Researcher: Which surface of the target, a YolD-like protein from Bacillales, does this nanobody cover?

Target: MAKTKTPTKKKEPKHPERDEFDLEEIANVLTEAMGEKQIKAFSIYKRDEPLEGTVANMDANTKLIHIKDRYMGIHKVHFLDILKVSDVE

Starting nanobody: EVQLVESGGGLVQPGGSLRLSCAASGFTLSDYSMSWVRQAPGKGLEWVATIDANDGRLYYVDSVKGRFTISRDNAKKSLYLQMNSLRAEDTAVYYCARFALRLGNGRFTASFDHRGQGTLVTVSS

This is the structural model for those sequences.
Amino acid sequence: MAKTKTPTKKKEPKHPERDEFDLEEIANVLTEAMGEKQIKAFSIYKRDEPLEGTVANMDANTKLIHIKDRYMGIHKVHFLDILKVSDVE
Amino acid sequence: EVQLVESGGGLVQPGGSLRLSCAASGFTLSDYSMSWVRQAPGKGLEWVATIDANDGRLYYVDSVKGRFTISRDNAKKSLYLQMNSLRAEDTAVYYCARFALRLGNGRFTASFDHRGQGTLVTVSS
Repeated sequence: MAKTKTPTKKKEPKHPERDEFDLEEIANVLTEAMGEKQIKAFSIYKRDEPLEGTVANMDANTKLIHIKDRYMGIHKVHFLDILKVSDVE
Repeated sequence: EVQLVESGGGLVQPGGSLRLSCAASGFTLSDYSMSWVRQAPGKGLEWVATIDANDGRLYYVDSVKGRFTISRDNAKKSLYLQMNSLRAEDTAVYYCARFALRLGNGRFTASFDHRGQGTLVTVSS
């Protein structure tokens, strides 16, 4: 059975099927967002609404990505719990 | 040097169970985030589960949550995957690997390092 990605409009984010290329693509988007200080929307495991913010830092040992929201709050989110990174409209 | 050797695969009926083992040598197992990944015929290397080095937190792809359990025994230098309620779509070669996330010169990279030969799991009637 081929892998099927069902578009999810309002469902709880879950850890999707991801191969090594999918994970590297997330890493690439995080690289660009941090270097260019881009505001992104982060779909995060067990979070109903995307987190909007910038990538402020990363701790390679803990795998935690530091996302700064518009209110200057810091959210530390594990790399594997970042499910999708989108532009803010 | 760094070696990971997978074992415990086999042929099993749907609904059955298997326990995979991964013997690690050449490094301290508890210092690294460790993952199971799998490759079905004609597909890429899919992430299945990770146990983190620092806090021992567990991460699973949604399709295996509640059925698979990743664990490690640092004294035996071994990583395990207990697979219950197996389904045909779990058929794959399973590898253990170190999960690395690196930041160098402003560039993020994510990789699964030092995979062994793998162990085949076939779930079929």

Modeller: It covers the target's loop from Lys14 to Asp19, the helical stretch that follows, and patches around Met58 and Phe79. Numbering is sequential along each chain, with no antibody scheme. All structures and binding outcomes here are computed predictions, not measurements.

Researcher: Call the best design so far the parent. What comes of editing tyrosine 59 to leucine in the binder's CDR2? The tyrosine lies against target His78, Leu80 and Asp81.

Modeller: The variant is predicted to bind better and becomes the parent. Leucine keeps only the His78 contact, while binder Arg57 gains a salt bridge to Asp81. The smaller side chain may make room for that pairing.

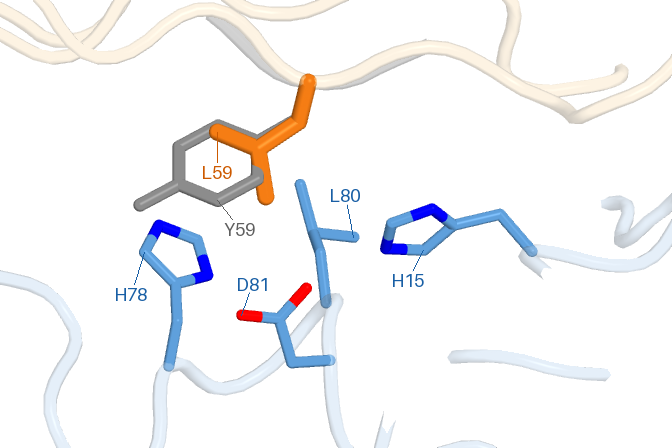
Tyrosine 59 to leucine, with the old side chain gray, the new one orange, and target His15, His78, Leu80 and Asp81 blue. Only one of the repeated predictions is pictured each time, with dashes for its possible hydrogen bonds; the description keeps to bonds found in a majority of the models.

Researcher: In CDR3, Phe112 rests on target Glu20 and Leu23. What about phenylalanine 112 to leucine?

Modeller: It ranks far lower. Leucine reaches the same residues, so the contacts alone don't explain the drop. The broader ring may cover them more fully.

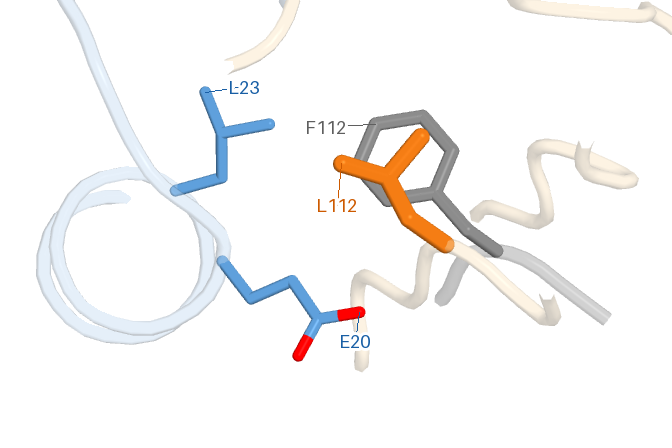
Phenylalanine 112 to leucine, with target Glu20 and Leu23.

Researcher: And leucine 103 to asparagine, where CDR3 meets target Met34 and Met58?

Modeller: Predicted binding is about the same, and the parent stays. Asparagine still touches Met58 and hydrogen bonds to its backbone, perhaps offsetting the lost hydrophobic contact.

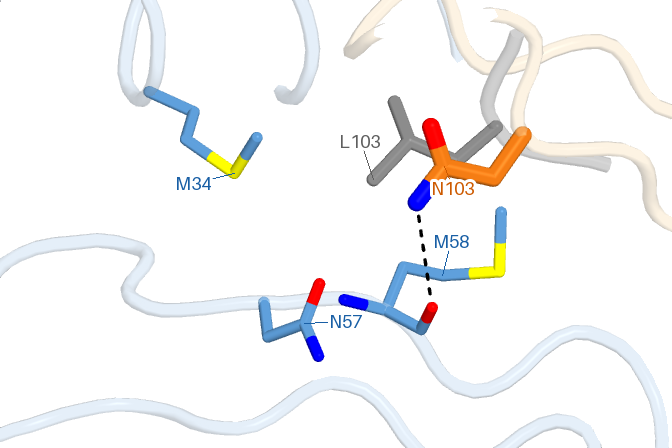
Leucine 103 to asparagine, with target Met34, Asn57 and Met58.

Researcher: Arg57 in CDR2 makes that salt bridge to target Asp81. How does arginine 57 to asparagine fare?

Modeller: It is expected to be a much weaker binder, and it cannot be placed reliably on the target. A short, neutral side chain probably cannot replace arginine's reach and charge.

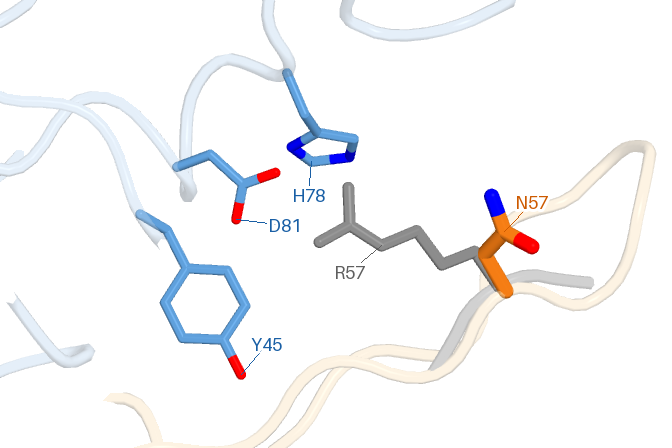
Arginine 57 to asparagine, overlaid on the parent's pose, with target Tyr45, His78 and Asp81.

Researcher: What about phenylalanine 108 to asparagine? This CDR3 residue sits among target Ala27, Leu30, Thr31, Met34, Val55, Met58 and Ile65, and its backbone hydrogen bonds to Thr31.

Modeller: That variant is predicted to bind far more weakly. Asparagine hydrogen bonds to target Asn28 and Thr31, but the ring's packing is gone. Polar bonds seem a poor trade for filling this largely hydrophobic pocket.

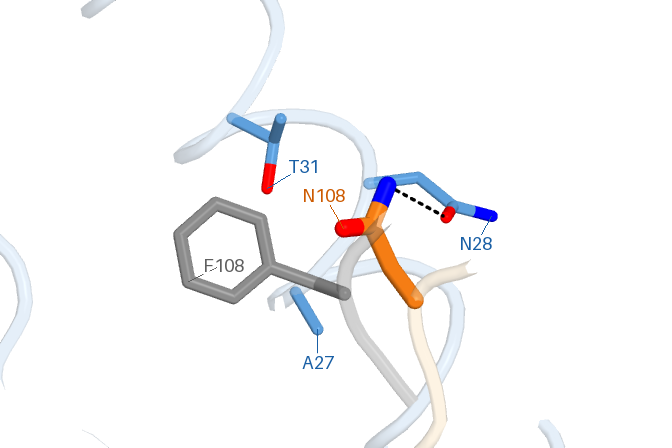
Phenylalanine 108 to asparagine, with the parent overlaid on the new pose, beside target Ala27, Asn28 and Thr31.

Researcher: Arg102 in CDR3 only grazes target Met58. What happens with arginine 102 to isoleucine?

Modeller: It ranks lower. Isoleucine makes no consistent contact with the target, and so small a difference hardly explains the result. An effect on the loop's shape or charge is possible.

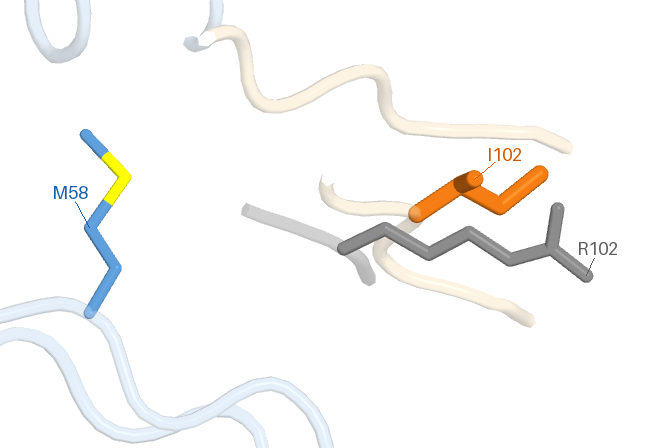
Arginine 102 to isoleucine, with target Met58.

Researcher: And aspartate 52 to leucine? That CDR2 aspartate hydrogen bonds to target His78.

Modeller: The variant is predicted to bind much worse, and its position on the target is uncertain. Leucine's side chain cannot accept a hydrogen bond, which likely matters beside the histidine.

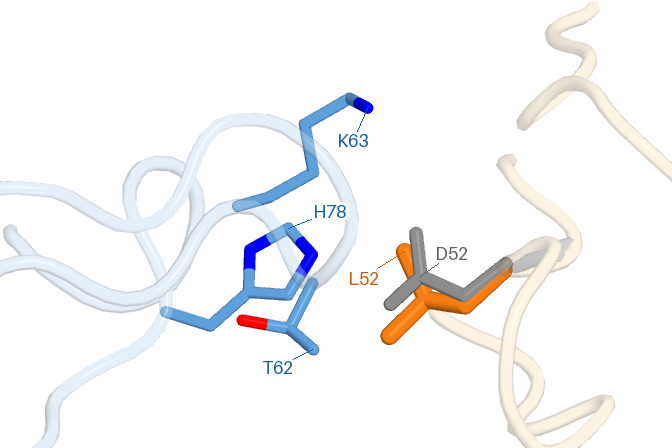
Aspartate 52 to leucine, overlaid on the parent's pose, with target Thr62, Lys63 and His78.

Researcher: Phe99 in CDR3 nestles against target Lys63, Phe79 and Leu80. What does phenylalanine 99 to glutamine do?

Modeller: It ranks far lower, with no dependable arrangement to read contacts from. A flexible, polar amide presumably substitutes poorly for a ring against Phe79, Leu80 and the lysine's hydrocarbon stem.

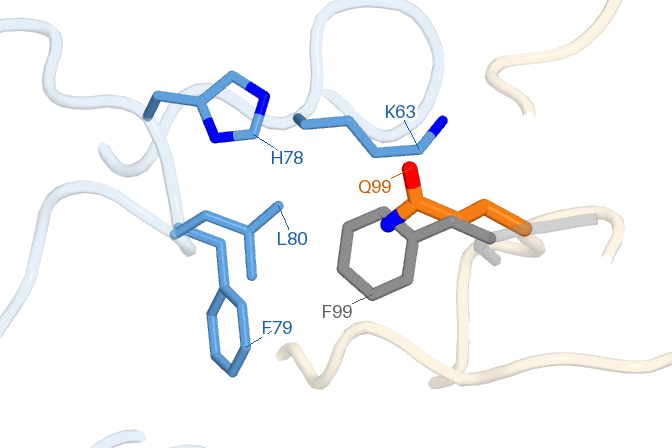
Phenylalanine 99 to glutamine, overlaid on the parent's pose, with target Lys63, His78, Phe79 and Leu80.

Researcher: Nearby in CDR3, Leu101 touches target Met58, Lys63 and Phe79. How about leucine 101 to phenylalanine?

Modeller: Much weaker binding is predicted. The ring keeps those partners and adds target Ala60 and Ile65, but binder Leu103 loses target Met34 and Met58, and binder Phe108 loses target Ala27. The extra bulk may push the rest of the loop out of place.

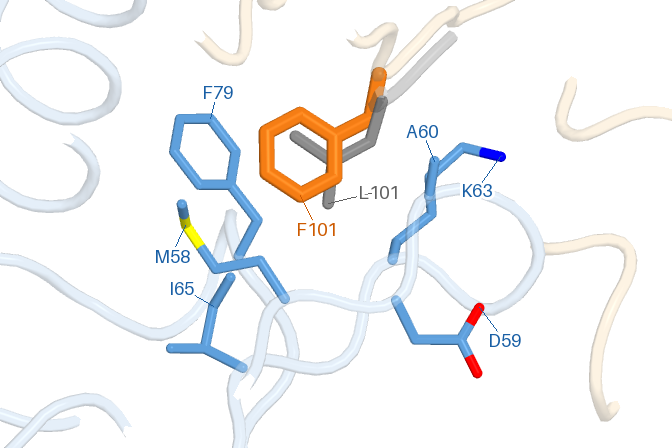
Leucine 101 to phenylalanine, with target Met58, Asp59, Ala60, Lys63, Ile65 and Phe79.

Researcher: What about phenylalanine 99 to glutamate, replacing the ring that meets target Lys63, Phe79 and Leu80?

Modeller: This is expected to be a far weaker binder. No reliable placement emerges. Burying a charge against hydrophobic residues probably costs more than any attraction to Lys63 returns.

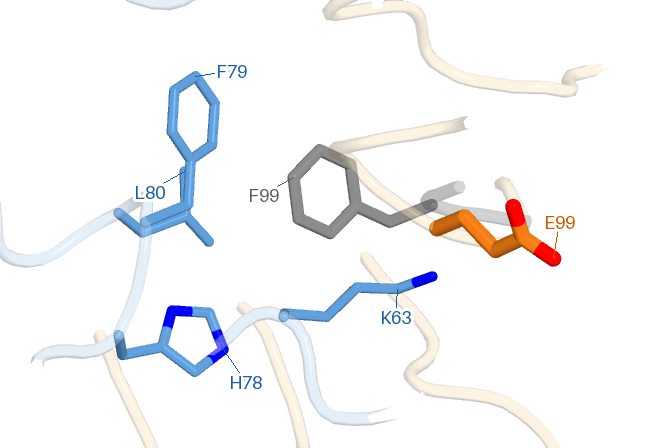
Phenylalanine 99 to glutamate, with target Lys63, His78, Phe79 and Leu80.

Researcher: And aspartate 52 to serine, at the hydrogen bond to target His78?

Modeller: It ranks much lower. Serine only brushes target Thr62 and His78, without that bond, and distant contacts also go, including binder Lys65's hydrogen bond to target His15. Taken with the leucine variant, this suggests the site needs aspartate's reach or charge.

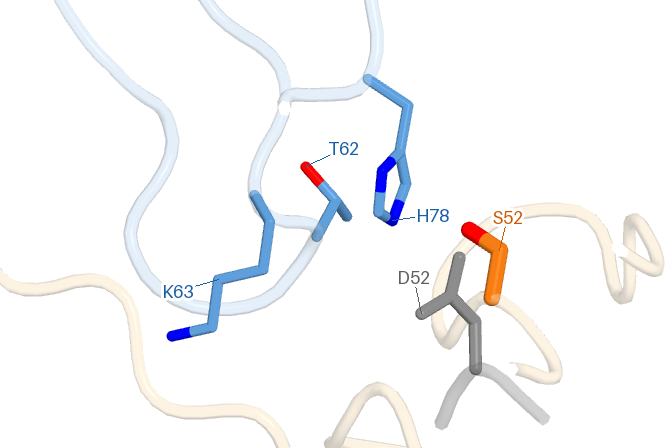
Aspartate 52 to serine, with target Thr62, Lys63 and His78.

Researcher: Asn54 in CDR2 leans on target Thr62. What comes of asparagine 54 to glutamate?

Modeller: It ranks about level with the parent and is not kept. Glutamate makes only glancing contact with Thr62, so close packing here may contribute little.

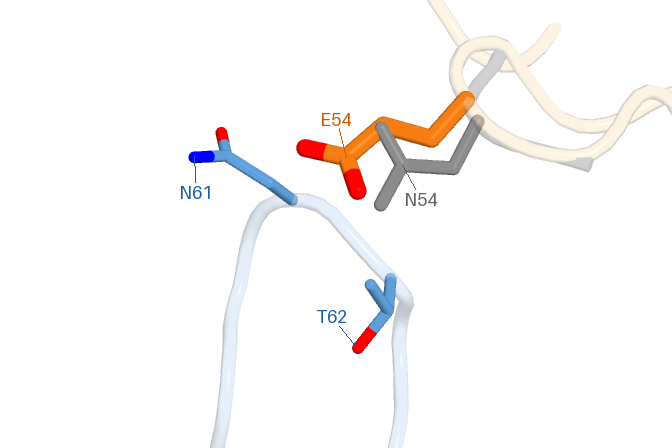
Asparagine 54 to glutamate, with target Asn61 and Thr62.

Researcher: How does phenylalanine 99 to leucine fare, where the ring lies on target Lys63, Phe79 and Leu80?

Modeller: It is predicted to bind far worse. Leucine keeps Lys63 and Leu80 but loses Phe79. Alongside the glutamine and glutamate variants, this suggests that being hydrophobic is not enough, and that the ring's size or shape matters.

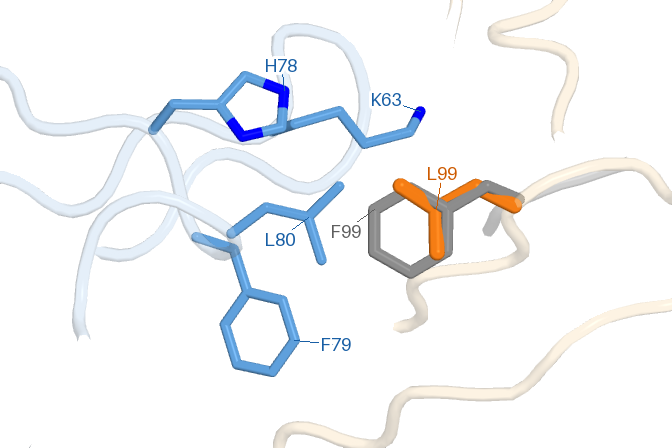
Phenylalanine 99 to leucine, with target Lys63, His78, Phe79 and Leu80.

Researcher: Thr109 in CDR3 just skims target Ala27. What about threonine 109 to glycine?

Modeller: The variant is expected to be a weaker binder. Glycine skims Ala27 too, but binder Leu101 loses target Met58 and binder Leu103 loses target Met34. Glycine's flexibility may loosen the loop.

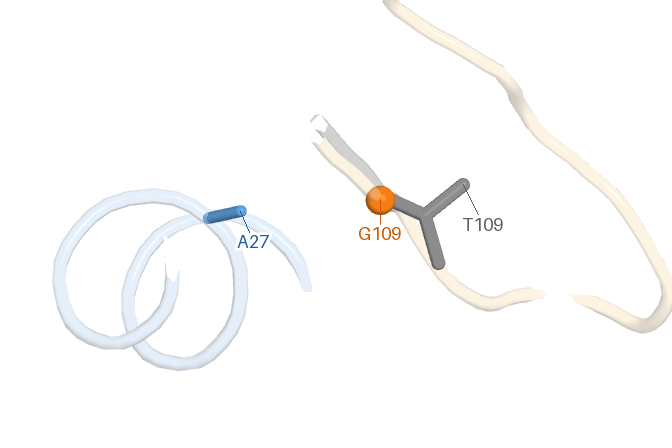
Threonine 109 to glycine, with target Ala27.

Researcher: And phenylalanine 108 to valine, where the ring fills the pocket between the target's Leu30 helix and Met58 strand?

Modeller: It ranks lower. Valine retains the backbone hydrogen bond and touches target Ala27, Thr31 and Met58, but misses Leu30, Met34, Val55 and Ile65. It is probably too short for the pocket.

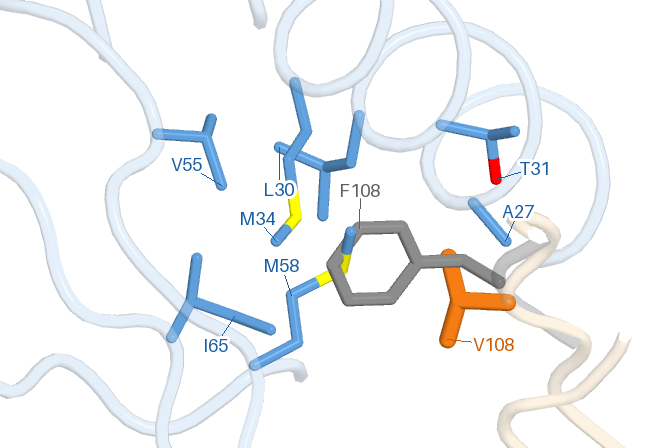
Phenylalanine 108 to valine, with target Ala27, Leu30, Thr31, Met34, Val55, Met58 and Ile65.

Researcher: What about phenylalanine 108 to leucine, in that same pocket?

Modeller: It is predicted to bind more tightly and becomes the parent. Leucine keeps target Ala27, Leu30 and Met58 and the backbone bond to Thr31, and adds Phe79. Elsewhere, binder Leu59 gains target Leu80. Although it touches less of the pocket than phenylalanine, leucine may fit more comfortably while reaching deeper than valine.

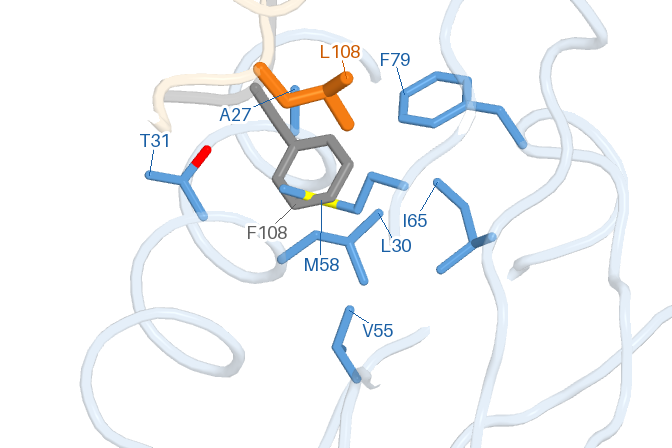
Phenylalanine 108 to leucine, with target Ala27, Leu30, Thr31, Val55, Met58, Ile65 and Phe79.

Researcher: Which variant ranks highest overall?

Modeller: The one carrying tyrosine 59 to leucine and phenylalanine 108 to leucine. It is predicted to bind far better than the starting nanobody, and its interface is modelled with confidence.

Its sequence: EVQLVESGGGLVQPGGSLRLSCAASGFTLSDYSMSWVRQAPGKGLEWVATIDANDGRLLYVDSVKGRFTISRDNAKKSLYLQMNSLRAEDTAVYYCARFALRLGNGRLTASFDHRGQGTLVTVSS

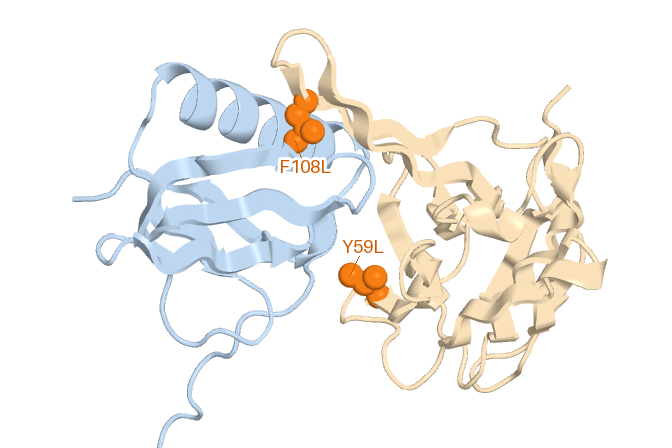
The final complex, with the target pale blue, the binder pale orange, and binder Leu59 and Leu108 as orange spheres.

Researcher: So what does this target want from a binder?

Modeller: In CDR3, the predictions favor hydrophobic side chains sized to each site: phenylalanine at 99 against target Phe79 and Leu80, phenylalanine at 112 against target Glu20 and Leu23, and leucines at 101 and 108. In CDR2, they favor Asp52 bonded to target His78, Arg57 paired with target Asp81, and leucine over tyrosine at 59. Binder framework residues 45 to 47, 60 to 63 and 65 hold the target's stretch from Lys14 to Glu20, partly through backbone hydrogen bonds, though no variant tests them.

The binder tolerates asparagine at 103 and glutamate at 54. The predictions argue against polar residues at 99 or 108, shrinking 99 or 112, going as small as valine at 108, enlarging 101, and removing the charged side chains at 52 or 57. They also favor keeping binder Arg102 and Thr109, which may support the loop despite scarcely meeting the target.